A leucine near the N terminus of von Willebrand factor A domain-containing protein 5A, from Otophysi, sits in a largely hydrophobic stretch of helix, with an aspartate in the loop just before it. This is the site where a nanobody is modelled to bind.

Target sequence: MDPLLQLVSLLQLVSLQKASGCWELNASLAAVFGKTESEVANHRPAQVDGSVWATVLALIWLYACRSDDQVEWQFVAMKAASWIRSQKPEGLSQCVSDGNVLLGGQVTEGMLGI

Starting nanobody: QVQLVESGGGLVQAGGSLRLSCTASGYTLNLLAMAWYRQAPGKERELVAAIFSTGRIKYADSVKGRFTISRDNTKNTVSLQMDSLKPEDTAVYYCNAIYLNSRTLRFERFWGQGTQVTVSS

Every structure and verdict here comes from computation, not from measurement. Numbering runs sequentially along each chain and follows no antibody scheme.

At the start, the nanobody's three CDR loops and nearby framework cover target Pro3, Leu4, Leu5, Leu7, Val8, Ser9 and Leu11, with salt bridges to target Asp2 and Glu72. Each candidate mutates the parent sequence, meaning the best nanobody so far.

## Candidate 1

Relative to the parent sequence, would Leu32Phe with Arg56Gly be expected to raise or lower binding?

Prediction: Lower it, most likely. In the parent, CDR1's Leu32 rests against target Val8, and CDR2's Arg56 meets target Leu7 and pairs with Glu72. The candidate cannot be placed reliably, so neither the bulkier ring nor the lost arginine can be singled out.

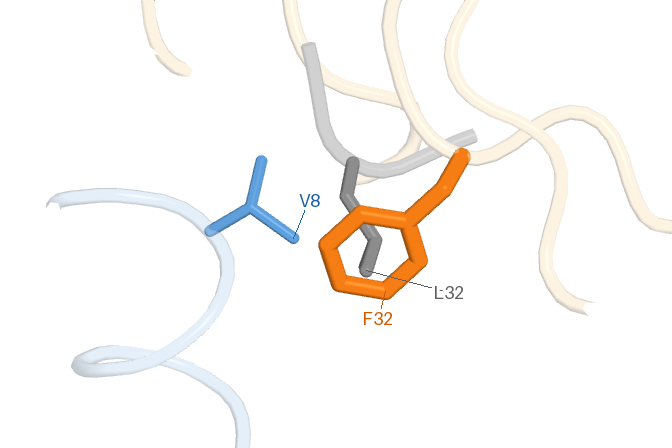
Leu32Phe beside target Val8, with the old side chain gray, the new one orange and the target blue. In every panel, a dashed line is a polar contact in that particular model; a bond that most other predictions lack is treated as absent in the text.

## Candidate 2

In what direction, if any, would Leu32Ile with Phe52Tyr move binding?

Prediction: Downward. The parent's Leu32 touches target Val8, while Phe52 in CDR2 spans target Leu4, Leu7, Val8 and Leu11. A hydroxyl may suit that oily patch poorly, but there is no dependable model of the complex, and the reshaped side chain at 32 could also be responsible.

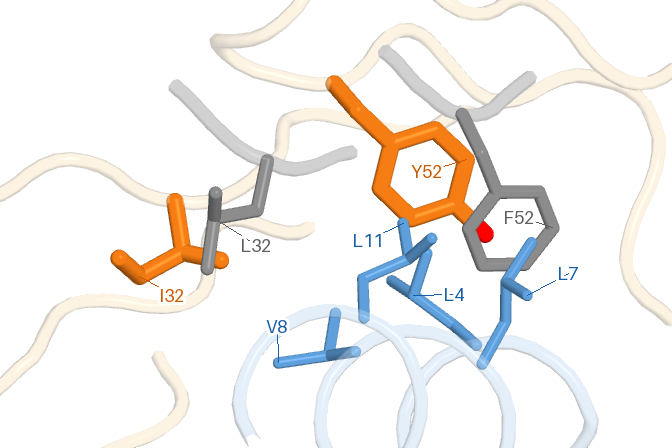
Phe52Tyr and Leu32Ile with target Leu4, Leu7, Val8 and Leu11.

## Candidate 3

Does Phe52Gly weaken binding?

Prediction: Yes, it does. Glycine removes the ring that covers target Leu4, Leu7, Val8 and Leu11, and no convincing arrangement of the partners emerges. The position probably needs a hydrophobic side chain.

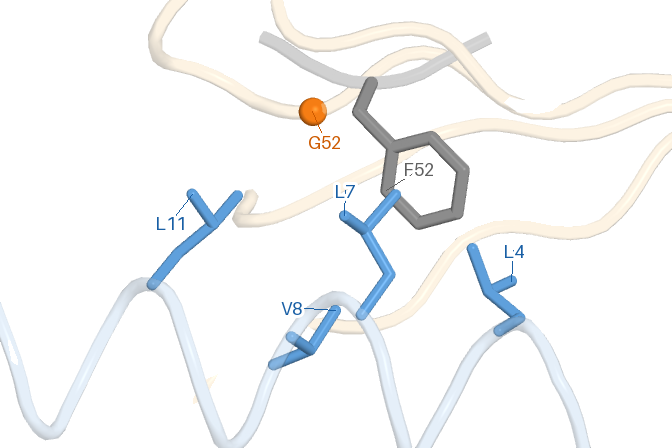
Phe52Gly with target Leu4, Leu7, Val8 and Leu11.

## Candidate 4

Is the Leu105Phe variant predicted to improve on the parent sequence?

Prediction: Yes, an improvement. Leu105 in CDR3 only grazes target Ala31, whereas phenylalanine settles against target Ala27. Alanine's small side chain plausibly leaves room for a broad ring to lie on this helix. Leu105Phe is carried forward.

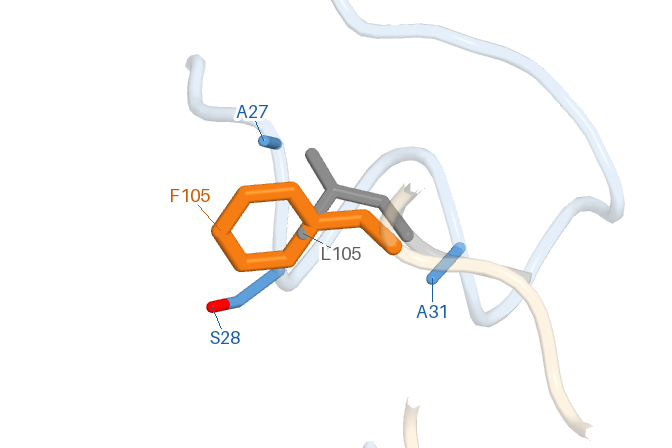
Leu105Phe near target Ala27, Ser28 and Ala31, with the old binder overlaid on the new pose.

## Candidate 5

Would Phe52Leu be expected to raise or lower binding relative to the parent sequence?

Prediction: Raise it, most likely. The ring's spread over target Leu4, Leu7, Val8 and Leu11 narrows to Leu7, which binder Lys58 now also reaches. Leucine stays hydrophobic and may let its neighbours fit better, so wider contact need not mean a better fit. Phe52Leu joins the parent.

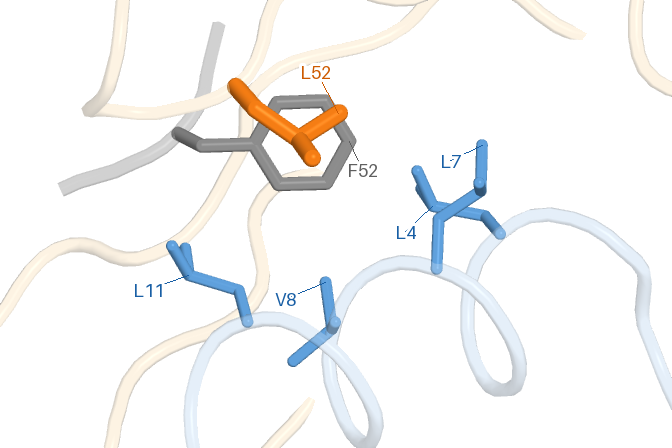
Phe52Leu with target Leu4, Leu7, Val8 and Leu11.

## Candidate 6

In what direction, if any, would Asn96Glu with Phe107Val move binding?

Prediction: Downward. In CDR3, position 96 skims target Leu4 either way. Phe107 lies against target Val8, Ser9 and Gln12, but valine only brushes Leu5, Val8 and Gln12. Binder Ala50 and Arg109 gain contact with target Leu4 and Leu5 respectively. Losing the ring is a likely cost, though the added charge may contribute.

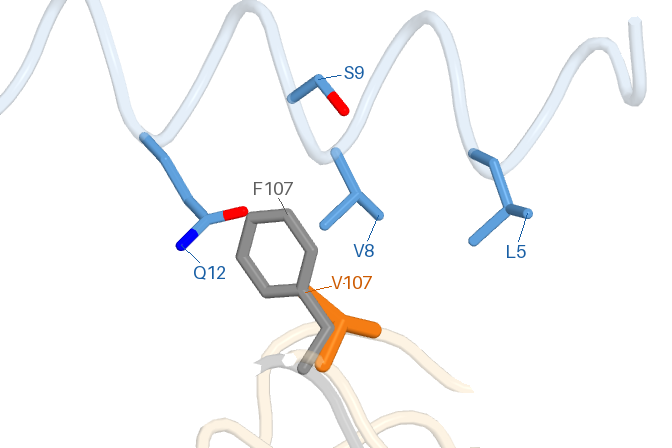
Phe107Val with target Leu5, Val8, Ser9 and Gln12.

## Candidate 7

Does Leu32Gly with Ile98Val weaken binding?

Prediction: Yes, it does. Position 32 loses target Val8, while valine at 98 in CDR3 keeps isoleucine's partners, target Leu4, Leu5 and Val8. Binder Ala35 now touches target Leu4, and Tyr37 hydrogen-bonds to that leucine's backbone. These gains apparently cannot repay the hydrophobic bulk that both mutations remove.

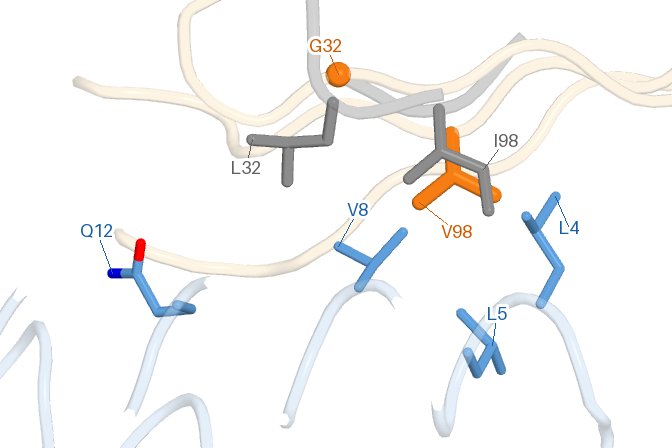
Ile98Val and Leu32Gly with target Leu4, Leu5, Val8 and Gln12.

## Candidate 8

Is Ile98Asp predicted to be an improvement on the parent sequence?

Prediction: No, a large step backward. Isoleucine nestles among target Leu4, Leu5 and Val8, whereas aspartate hardly reaches Leu4. A charge is probably costly among these nonpolar side chains, even though binder Ala50 picks up target Leu4 and binder Arg109 picks up Leu5.

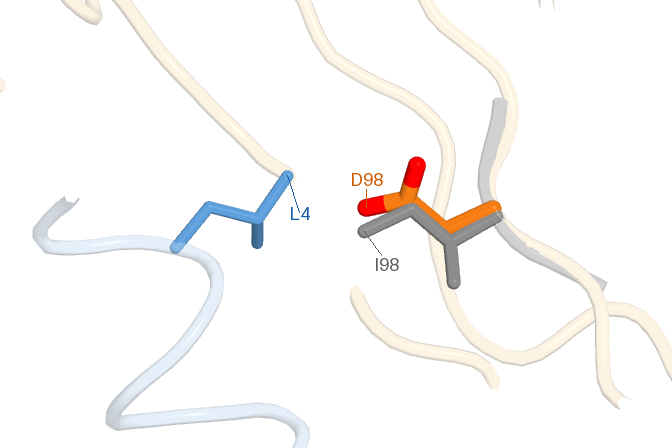
Ile98Asp near target Leu4, with the old binder overlaid on the new pose.

## Candidate 9

Would Phe105Tyr with Arg109Lys be expected to raise or lower binding?

Prediction: Lower it, most likely. Tyrosine keeps target Ala27 but loses Ser28, and lysine preserves CDR3's salt bridge to target Asp2. Binder Ala35 gains contact with target Leu4, and Tyr37 bonds to its backbone. Either conservative swap could account for the decline.

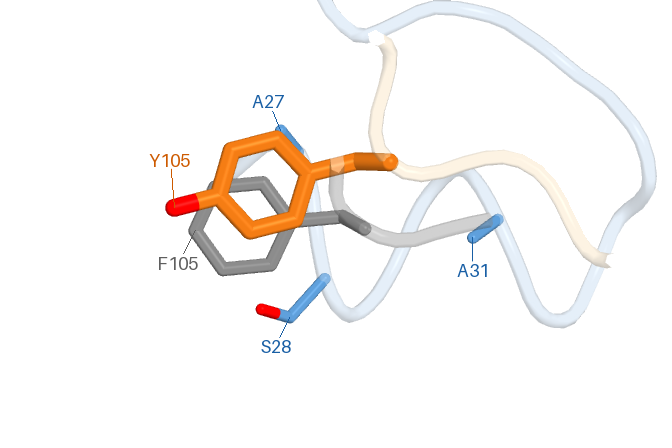
Phe105Tyr with target Ala27, Ser28 and Ala31.

## Candidate 10

In what direction, if any, would Leu52Ile move binding?

Prediction: Downward. Isoleucine retains target Leu7 and adds Leu11, so the contacts do not explain the result. Branching next to the backbone may fit less comfortably here.

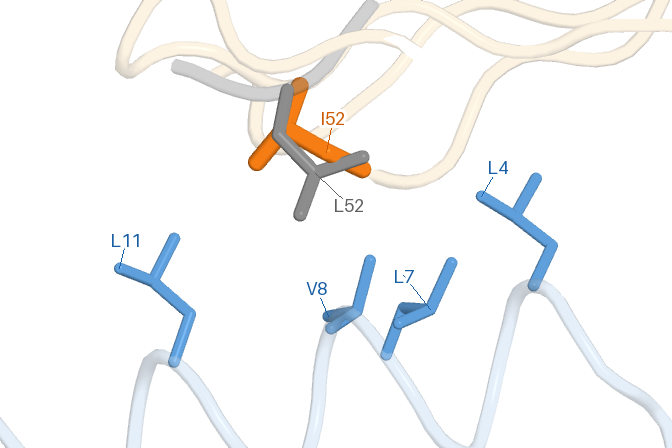
Leu52Ile with target Leu4, Leu7, Val8 and Leu11.

## Candidate 11

Does Leu52Met with Arg109Lys weaken binding?

Prediction: Yes, it does. Methionine reaches target Leu11 as well as Leu7, and lysine lies against target Asp2, keeping the salt bridge. Binder Ala35 and Tyr37 engage target Leu4, and binder Arg56 meets Leu11. These gains leave the drop unexplained. Arg109Lys also appears in candidate 9, but neither case isolates it.

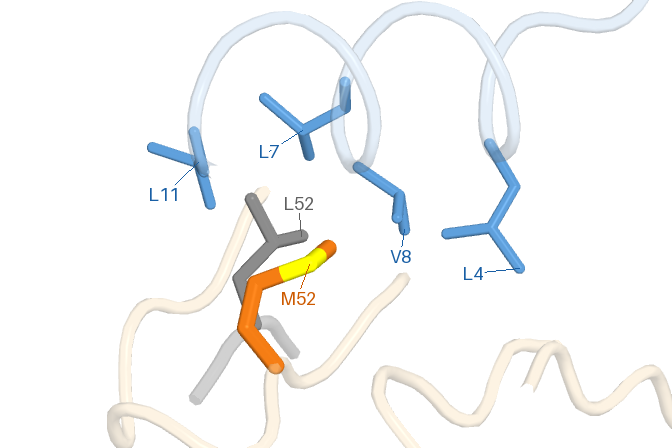
Leu52Met with target Leu4, Leu7, Val8 and Leu11.

## Candidate 12

Is Leu29Phe with Arg103Val predicted to improve on the parent sequence?

Prediction: Yes, an improvement. Neither position 29 in CDR1 nor 103 in CDR3 touches the target consistently, before or after, although binder Ala35 gains contact with target Leu4. The benefit may be indirect, through loop shape, and cannot be assigned to either mutation. Both are kept.

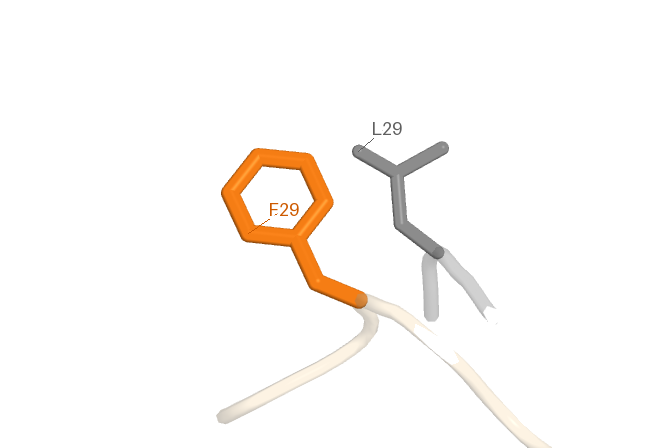
Leu29Phe, with no target residue near enough to draw.

## Candidate 13

Would Ala33Leu with Phe105Ile be expected to raise or lower binding?

Prediction: Lower it, most likely by a wide margin. Leucine at 33 in CDR1 adds target Val8 to alanine's contact with Leu4, while isoleucine at 105 keeps target Ala27 but loses Ser28. Binder Leu47 shifts from target Pro3 to Leu4, binder Ala50 replaces Ala35 against Leu4, and Tyr37 loses a hydrogen bond to target Asp2. This rearrangement suggests crowding, though the missing ring may matter too.

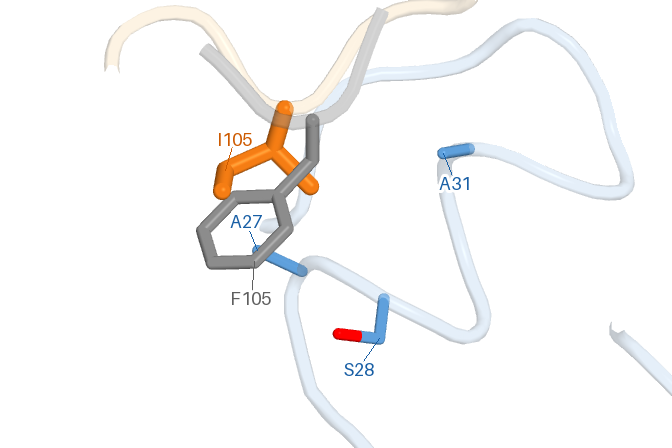
Phe105Ile with target Ala27, Ser28 and Ala31.

## Candidate 14

In what direction, if any, would Phe105Gly move binding?

Prediction: Downward. Close contact with target Ala27 and Ser28 gives way to glancing encounters with Ala27, Ala30, Ala31 and Lys35. Binder Tyr37 and Phe107 come to rest on target Asp2 and Ala31 respectively, while binder Ala35 and Leu47 let go of Leu4 and Pro3. The ring seems to anchor this edge of the interface.

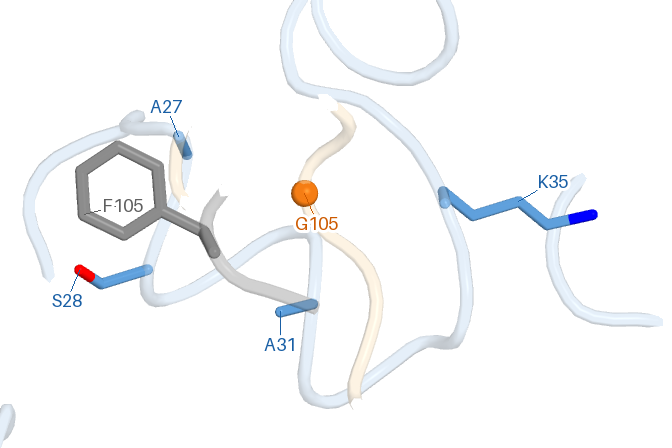
Phe105Gly with target Ala27, Ser28, Ala31 and Lys35.

## Candidate 15

Does Leu100Ser with Arg109Asp weaken binding?

Prediction: Yes, severely. The parent's Leu100 in CDR3 just brushes target Gln12, while Arg109 pairs with target Asp2. Replacing that attraction with like charges is a plausible cause, but the candidate yields no trustworthy complex, and the serine may share the blame.

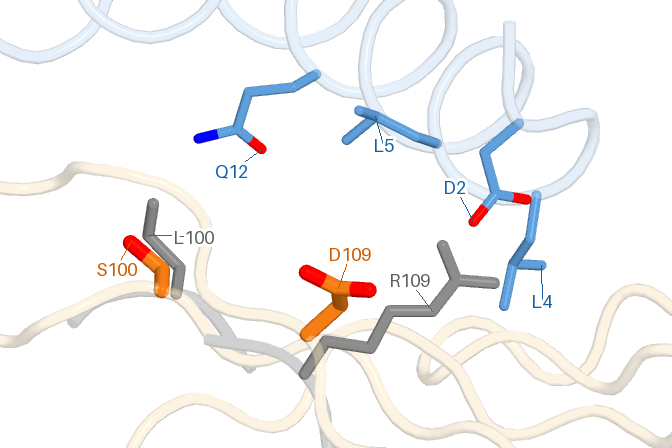
Arg109Asp and Leu100Ser with target Asp2, Leu4, Leu5 and Gln12.

## Candidate 16

Is Arg56Ser with Tyr99Arg predicted to improve on the parent sequence?

Prediction: Yes, an improvement. Serine gives up the salt bridge to target Glu72 and makes no lasting contact, and position 99 in CDR3 has none before or after. The contacts do not explain the gain, though that bridge appears dispensable in this pairing. Both mutations are kept.

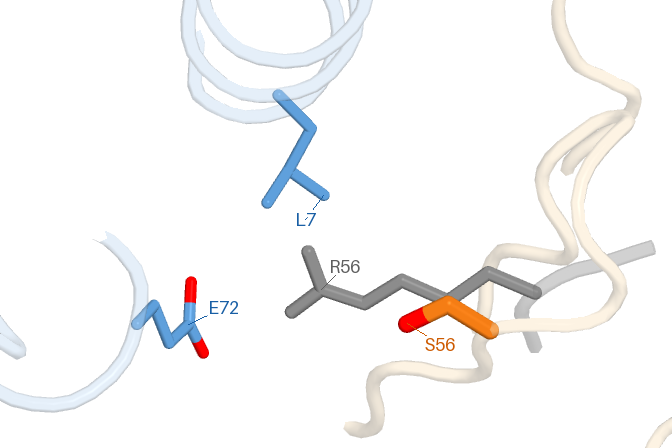
Arg56Ser with target Leu7 and Glu72.

## The resulting design

The best design carries Leu29Phe, Phe52Leu, Arg56Ser, Tyr99Arg, Arg103Val and Leu105Phe. It is predicted to bind far better than the starting nanobody, with moderate confidence in the modelled interface.

Final sequence: QVQLVESGGGLVQAGGSLRLSCTASGYTFNLLAMAWYRQAPGKERELVAAILSTGSIKYADSVKGRFTISRDNTKNTVSLQMDSLKPEDTAVYYCNAIRLNSVTFRFERFWGQGTQVTVSS

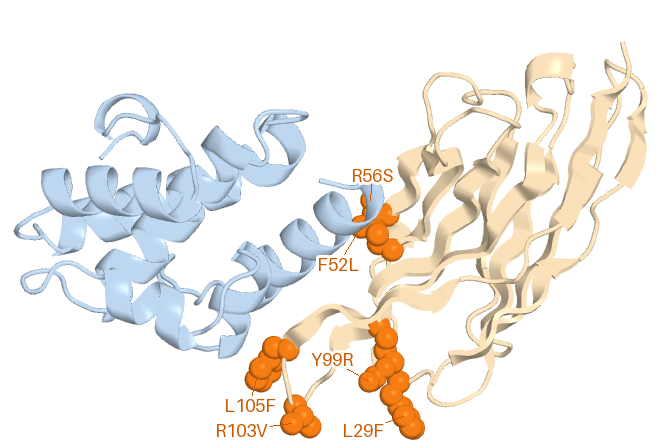
The final complex, with the target pale blue, the binder pale orange and side chains that differ from the start as orange spheres.

## What this target wants

The predictions favor well-fitted hydrophobic cover for the target's N-terminal helix. Binder Ile98 meets target Leu4, Leu5 and Val8, binder Leu32 meets Val8, and binder Phe107 spans Leu5, Val8, Ser9 and Gln12. Leucine is the best residue tried at 52, facing target Leu7 and Leu11 alongside binder Thr54 and Lys58. Binder Ala33, Ala35 and Tyr37 surround target Leu4, and Leu47 covers target Pro3.

At the edges, they favor phenylalanine at 105 against target Ala27 and Ser28, and arginine at 109 opposite target Asp2. Loop positions away from the interface are also worth varying.

The clearest things to avoid are aspartate at 98, glycine at 52 or 105, and isoleucine in place of Leu52. Paired mutations also argue, less directly, against a negative charge at 109, extra bulk at 33, and smaller side chains at 32 or 107.